# A nanobody against a Pseudoalteromonas RICIN domain-containing protein

The starting design was a nanobody modelled against a RICIN domain-containing protein from Pseudoalteromonas, and it sat on the target mainly through CDR3.

Target sequence: MSNNEYAISSQLSGLCMQIENASTSNGAKLEQWVCDHAKASQRFTLNSTGDDYFELKSSLSNKCVDIAGKLQTYGADIVQWQCYNGDNQRFQFIE

Starting nanobody: QVQLQESGGGLVQPGGSLRLSCAASGRTGRNIAMSWFRQAPGKEREFVAVAYWIDGSTFYADSVQGRFTVSRDDAKNTVYLQMNSLKPEDTAVYYCAILLPLRGGLNLEYWGQGTQVTVSA

In silico complex, binder last:
């Protein structure tokens, strides 16, 4: 990985998140896969917004990781999408 | 943001010892684990050792078991790798990594820039 790049993994499964098919399109899904730090589809950059929150961007597409729709009873979809500074594109560390 | 600073690398003769340090700084939150990986020229990066935050447990790759010891200093937010009985095969860039939990069920893994360890006569 290059400087300022991160991998994302699931707390439940330990698998890494990757952009499905290495797509650069809005709405492309993030899927769980065996971790491979050489894959650009599994690399992300972090941008602070100047508060406790930040966005995560695919190193391939420069699009934001986006928790689409909602949520829990139906399973949240994680996609990439053009960044628009919305709450579903903002993340926070556990302190 | 998150910053990791590795140090302690250098040139050493076979049979010698080195101690690597990795200090984490910036906005890190509570970490899950800090670990060491290494990458020799022309090879893929490989796991070396990990120290878990919550219970202090440690795990090692078979190739370094008994020769390397990972430890941490919570007050300094620093992990160490004590490398003893060094062999030419241990020559690599050594990378520190930190695993950080996010709200919402995901983790981030961040990697430092690395420090060179060279074992040769």
């Amino acid at each position: 990985m290059s400087n300022n790049e991160y991998a994302i993994s699931s707390q439940l499964s330990g698998l890494c998140m990757q952009i499905e098919n290495a797509s650069t399109s809005n709405g492309a899904k993030l899927e769980q896969w065996v971790c491979d730090h050489a894959k650009a589809s599994q690399r992300f950059t972090l941008n602070s917004t100047g508060d406790d929150y930040f966005e995560l961007k695919s190193s391939l597409s420069n699009k934001c990781v986006d928790i689409a729709g909602k949520l829990q009873t139906y399973g949240a979809d994680i996609v990439q999408w053009q960044c628009y500074n919305g709450d579903n594109q903002r993340f926070q560390f556990i302190e | 943001q998150v910053q990791l600073q590795e140090s302690g690398g250098g040139l050493v003769q076979p049979g010698g010892s080195l101690r690597l340090s990795c200090a984490a700084s910036g906005r890190t939150g509570r970490n899950i684990a800090m670990s060491w990986f290494r990458q020799a020229p022309g090879k893929e990066r490989e796991f070396v050792a990990v120290a878990y935050w919550i219970d202090g447990s440690t795990f090692y790759a078979d190739s370094v078991q008994g020769r390397f010891t990972v430890s941490r200093d919570d007050a300094k937010n620093t992990v160490y790798l004590q490398m003893n009985s060094l062999k030419p095969e241990d020559t690599a860039v050594y990378y520190c990594a930190i695993l950080l939990p996010l709200r919402g069920g995901l983790n981030l893994e961040y990697w430092g820039q690395g420090t060179q360890v060279t074992v040769s006569a």

Numbering runs sequentially along each chain, without an antibody scheme. The binder's Gly105, Asn107 and Glu109 paired backbone to backbone with the target's Gln11, Ser9 and Ala7, while its Pro101 and Arg103 did likewise with the target's Ile94 and Gln92. The binder's Leu100, Leu102, Leu106 and Leu108 covered a hydrophobic patch including the target's Tyr6, Ile8, Phe54, Leu56 and Phe93. In CDR1, Arg27 formed a salt bridge with the target's Asp52.

All structures and outcomes here were computed, and none was measured in an assay. Each candidate was made from, and compared with, the best design so far, called the template.

## CDR3 and the target's C-terminal segment

For R27K with R103Q, predicted binding was higher. Lys27 gave up the salt bridge to the target's Asp52. Whereas Arg103 had lain along the target's Gln92 and Ile94, Gln103 hydrogen-bonded to the backbone of its Arg90 and Gln92 and rested against its Phe91. The pose also shifted, so neither replacement could be credited alone. Both entered the template.

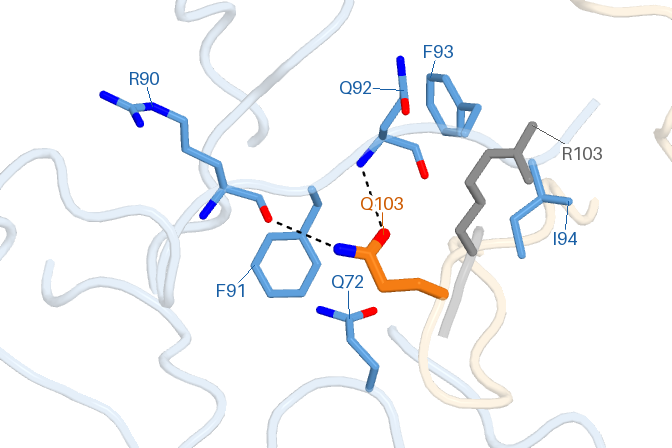
R103Q near the target's Arg90, Phe91, Gln92 and Ile94, with the old side chain gray, the new one orange and target residues blue. Only one of the repeated predictions is pictured each time, with dashes for its possible hydrogen bonds; the discussion ignores those that don't recur across predictions.

The L102F variant looked like a far worse binder than the template in the prediction. Leu102 had nestled against the target's Phe54 and Phe93, but with phenylalanine no reliable pose emerged. The rigid ring was probably too large for that space, and leucine stayed.

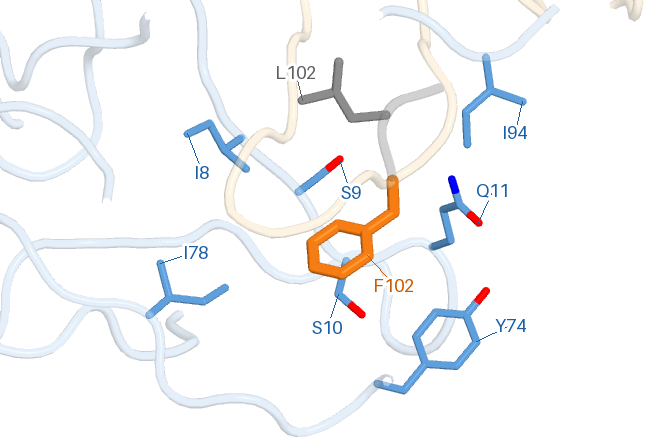
L102F laid onto the earlier pose, with the target's Ile8, Gln11, Ile78 and Ile94.

With L100F and E109I applied, predicted binding was enhanced. Phe100 kept leucine's contact with the target's Phe93, now between aromatic residues. Ile109 preserved the backbone pairing with the target's Ala7, trading glutamate's hydrogen bond to the target's Ser9 for nonpolar contact. Either could have improved the packing, and both were carried forward.

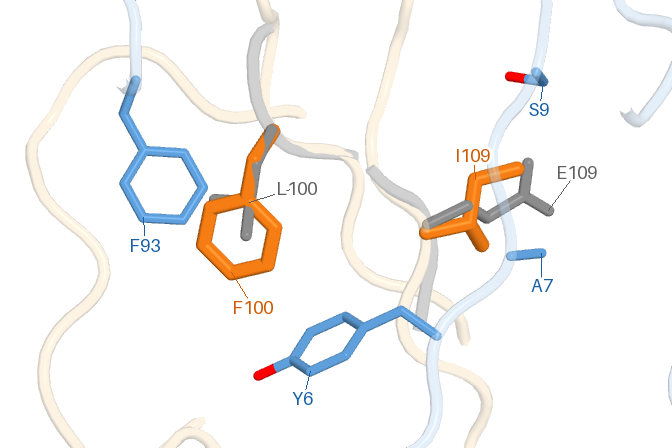
E109I and L100F beside the target's Tyr6, Ala7, Ser9 and Phe93.

Introduced into the template, P101K produced no net change in computed binding. Lysine kept proline's backbone bond and packing with the target's Ile94 and also reached its Gln11, but the binder's Asn31 lost its hold on the target's Ile94 and Glu95. These changes may have cancelled out, and the template kept proline.

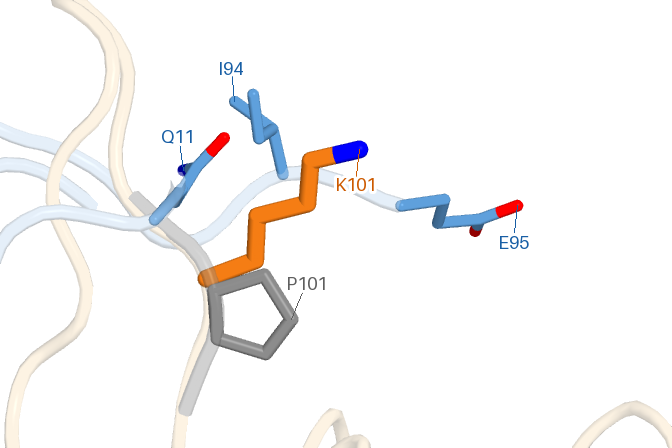
P101K with the target's Gln11, Ile94 and Glu95.

## The flanking loops and the middle of CDR3

For K27R with W53R, predicted binding was lower. Neither position touched the target consistently before or after, and Arg27 did not recover its salt bridge. The binder's Val2 and Asn31 lost contacts, but the cause remained unclear. The pair was dropped.

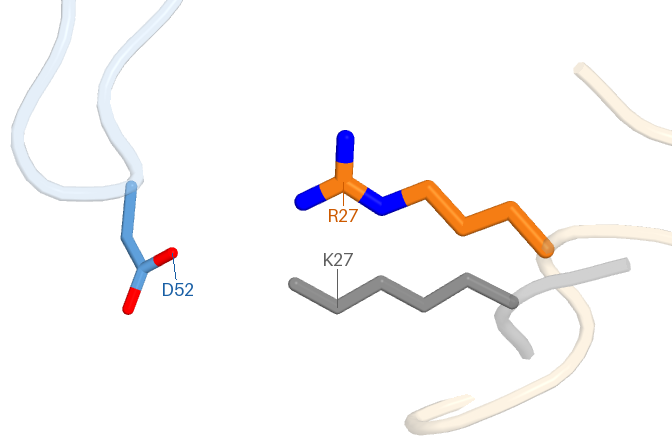
K27R and the target's Asp52.

The candidate with G104E and G105F looked like a much poorer binder in the model. Gly104 had only grazed the target's Leu71, and Glu104 found no lasting partner. Gly105 had paired with the backbone of the target's Gln11, whereas Phe105 lay against its Met17, Glu31 and Gln32 in a shifted pose. The binder's Leu102 and Leu108 each lost part of their packing, suggesting that the bulkier pair displaced the loop. Neither was kept.

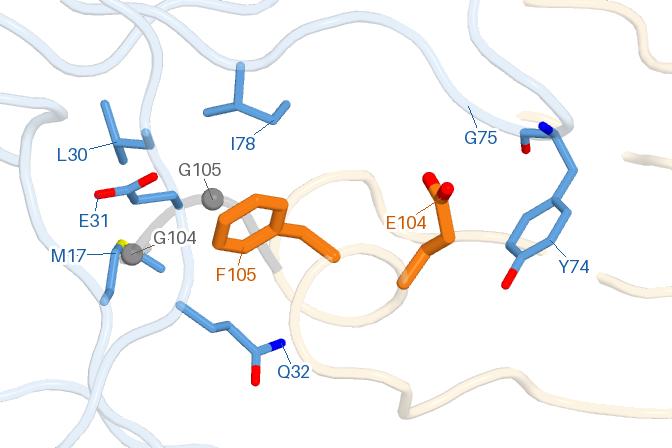
G105F and G104E, with the old binder laid onto the new pose, near the target's Met17, Glu31 and Gln32.

With N107L applied, binding was expected to be reduced. Leucine retained asparagine's backbone pairing with the target's Ser9 and leaned against its Gln11, but the backbone of the binder's Leu106 lost its hydrogen bond to that glutamine. The new side chain probably disturbed this polar spot, so asparagine stayed.

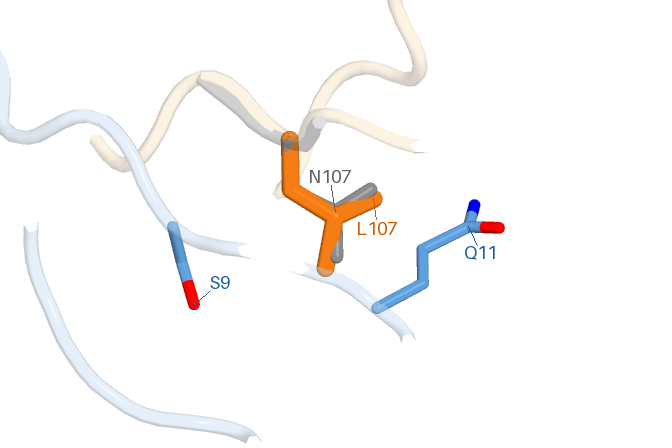
N107L beside the target's Ser9 and Gln11.

## The hydrophobic patch and its rim

Together, R30E, F100Y, L108F and Y110L produced a large loss in predicted binding. Arg30 had lacked a stable partner, but Phe100 had touched the target's Phe93, Leu108 its Tyr6, Leu56 and Phe93, and Tyr110 its Asn3 and Tyr6. The candidate could not be placed with confidence and was discarded. Crowding at position 108 was one possible cause.

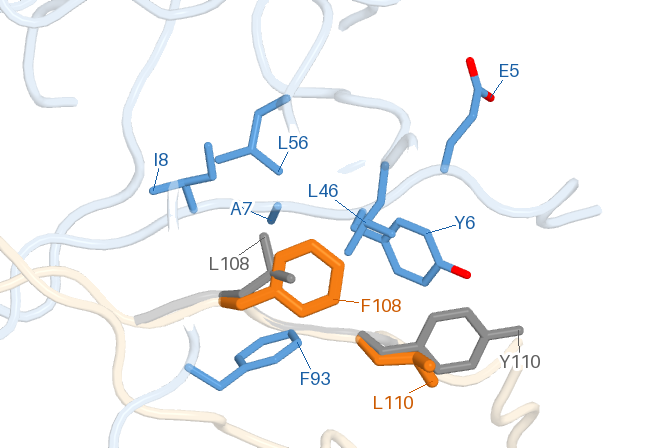
L108F and Y110L with the target's Tyr6, Ile8, Leu56 and Phe93.

For F100L, L102F, L106A and Y110N together, predicted binding was far lower. All had been contact positions, with Leu106 covering the target's Ile8, and again no dependable pose emerged. L102F had done as much alone, so little could be learned about the others. The template stood.

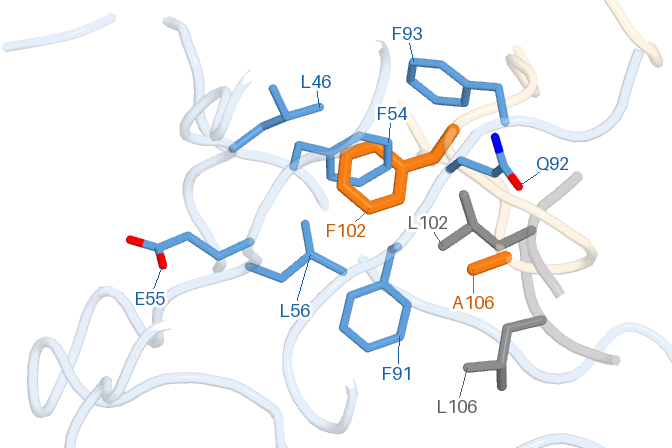
L102F and L106A laid onto the earlier pose, with the target's Phe54, Leu56, Phe91 and Phe93.

The variant carrying T28I, P101K, Q103R and G104A looked like a better binder in the prediction. Position 28 stayed clear of the target, and Lys101 held the target's Ile94 as proline had. Arg103 gave up glutamine's packing and bonded to the backbone of the target's Asp87 and Arg90, a natural role for a long hydrogen-bond donor. Ala104 touched the target's Ile67, which glycine had not. Since P101K alone had been neutral, positions 103 and 104 were the likelier contributors. This became the template.

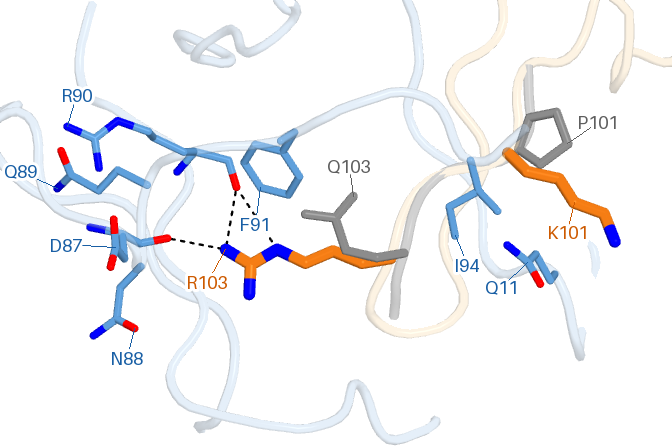
Q103R and P101K near the target's Gln11, Asp87, Arg90 and Ile94.

## The strand pairing and the turn before it

With F100I, N107S, I109N and Y110Q applied, modelled binding was sharply reduced. Ile100 still touched the target's Phe93, Gln110 still met its Tyr6, and positions 107 and 109 kept their backbone pairing. Asn109 swapped isoleucine's packing for a hydrogen bond to the target's Ser9. Losing aromatic and nonpolar surface may have mattered, though the surviving contacts hardly explained so large a fall. The set was dropped.

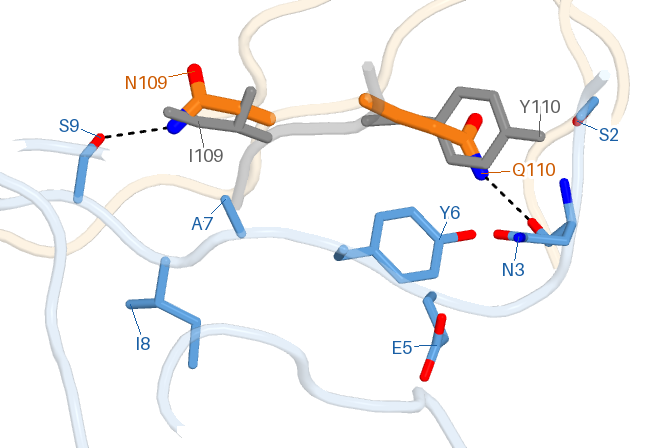
I109N and Y110Q along the target's Asn3, Tyr6, Ala7 and Ser9.

Introduced together, N31P, I32Y, A104G and N107L produced a loss in computed binding. Pro31 forfeited asparagine's bonds to the backbone of the target's Ile94 and Glu95, and Gly104 left its Ile67. Tyr32 made a new bond to the target's Gln11, and Leu107 again pressed against it, while the binder's Leu102 and Leu106 lost their backbone bonds to it. That echoed N107L alone, and none was retained.

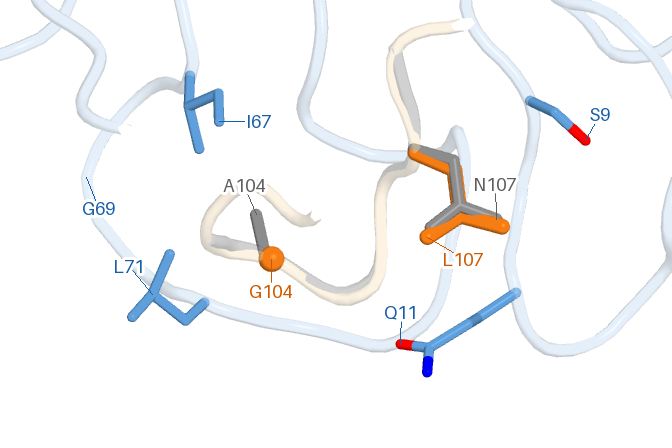
N107L and A104G with the target's Ser9, Gln11, Ile67 and Leu71.

For R103F with N107E, predicted binding was lower. Phe103 rested on the target's Gln72 and Phe91 but could not supply arginine's hydrogen bonds. Glu107 kept the backbone pairing and, like leucine, leaned on the target's Gln11, which lost its bond to the binder's Leu102. Either might have been responsible, and both were dropped.

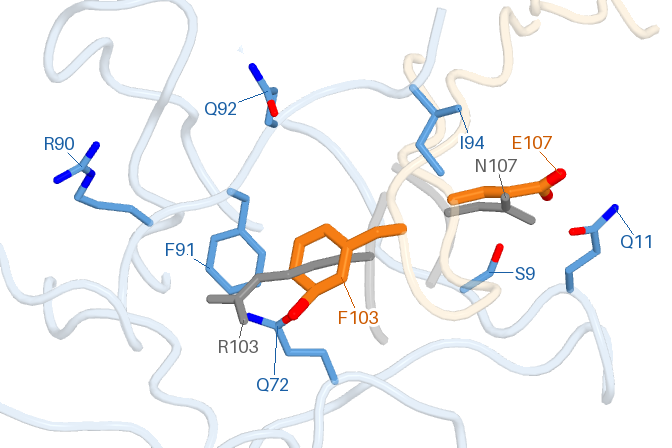
R103F and N107E near the target's Gln11, Gln72, Arg90 and Phe91.

The candidate with A104M and Y110I looked like a far weaker binder in the model. Methionine kept alanine's contact with the target's Ile67 and added its Leu71. Ile110 still met the target's Tyr6 but lost tyrosine's contact with its Asn3, and the binder's Val2 came away from that same Tyr6. Crowding in the turn or loss of the ring could have been the cause. The template was unchanged.

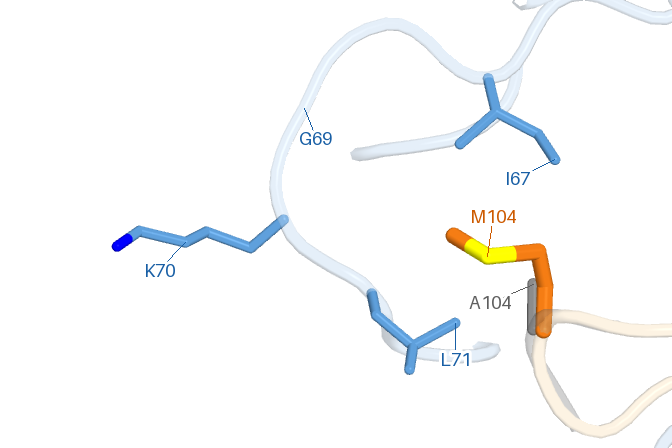
A104M beside the target's Ile67, Gly69, Lys70 and Leu71.

With I109L applied, predicted binding was enhanced. Leucine kept the pairing and packing with the target's Ala7 but no longer touched its Ser9, which gained a hydrogen bond from the binder's Asn107. The binder's Leu106 and Trp111 also reached the target's Met17 and Cys35, respectively. Moving the side-chain branch away from the backbone may have let the strand settle. Leu109 entered the template.

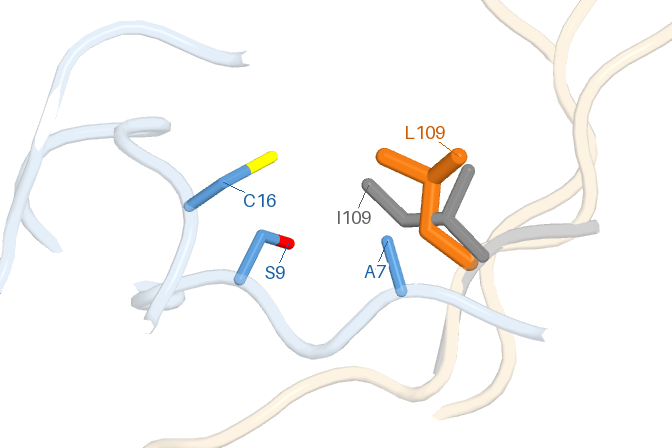
I109L with the target's Ala7, Ser9 and Cys16.

Introduced into the template, L106V and L108V produced a steep loss in predicted binding. Leu106 had reached the target's Ile8, Met17 and Ile78, and Leu108 its Tyr6, Leu56 and Phe93. The valine candidate had no trustworthy pose, perhaps because the shorter side chains left the patch underfilled. Both leucines stayed.

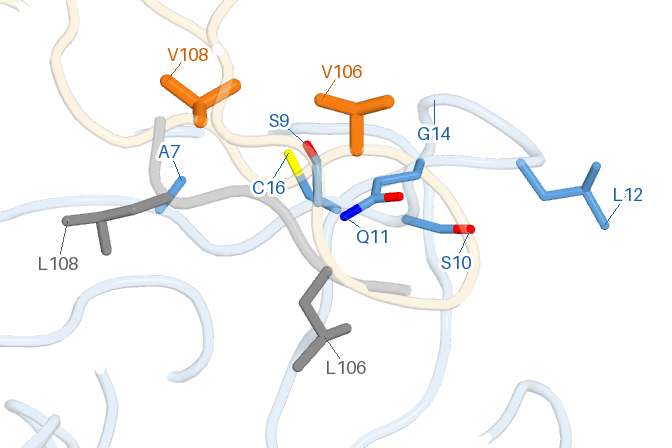
L106V and L108V laid onto the earlier pose, with the target's Ala7, Ser9 and Gln11.

For G105L with L106I, predicted binding held steady. Leu105 kept glycine's backbone pairing with the target's Gln11 and added contact with its Leu12, while Ile106 retained the target's Ile8 and Ile78 but lost its Met17. Glycine was thus apparently not essential at 105, though the pair was not adopted.

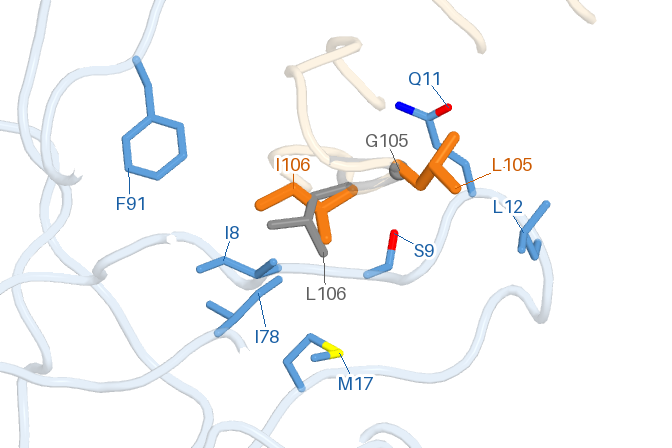
L106I and G105L near the target's Ile8, Gln11, Leu12, Met17 and Ile78.

## The interface as a whole

The best design was the I109L candidate, which differed from the start by R27K, T28I, L100F, P101K, G104A and E109L. It was predicted to bind far better than the starting nanobody, with a confidently modelled interface.

Final nanobody: QVQLQESGGGLVQPGGSLRLSCAASGKIGRNIAMSWFRQAPGKEREFVAVAYWIDGSTFYADSVQGRFTVSRDDAKNTVYLQMNSLKPEDTAVYYCAILFKLRAGLNLLYWGQGTQVTVSA

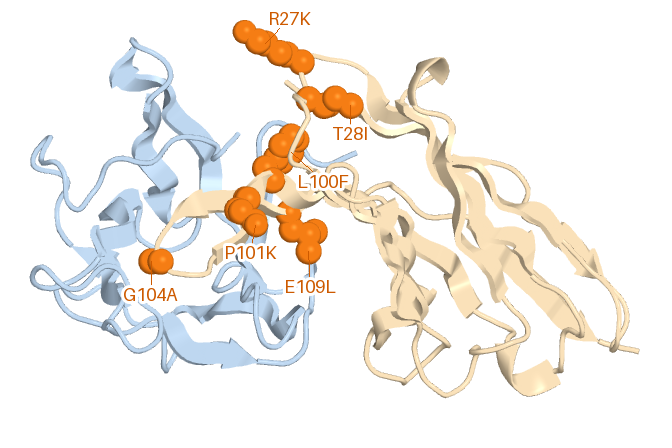
The final complex, with the target pale blue, the binder pale orange and side chains that differ from the start as orange spheres.

The predictions favored a CDR3 whose backbone paired with the target's Ala7, Ser9, Gln11 and Ile94, with leucine-sized side chains at binder positions 102, 106 and 108 filling the hydrophobic patch. They preferred leucine at 109 and asparagine at 107, beside the target's polar Ser9 and Gln11. With less certainty, since these changed only in combination, they favored aromatic residues at 100 and 110, a hydrogen-bond donor at 103 and alanine at 104. Positions 101 and 105 allowed some variety. They argued against phenylalanine at 102, leucine at 107, shortening both 106 and 108, and combinations that put a large residue at 104 or removed Tyr110.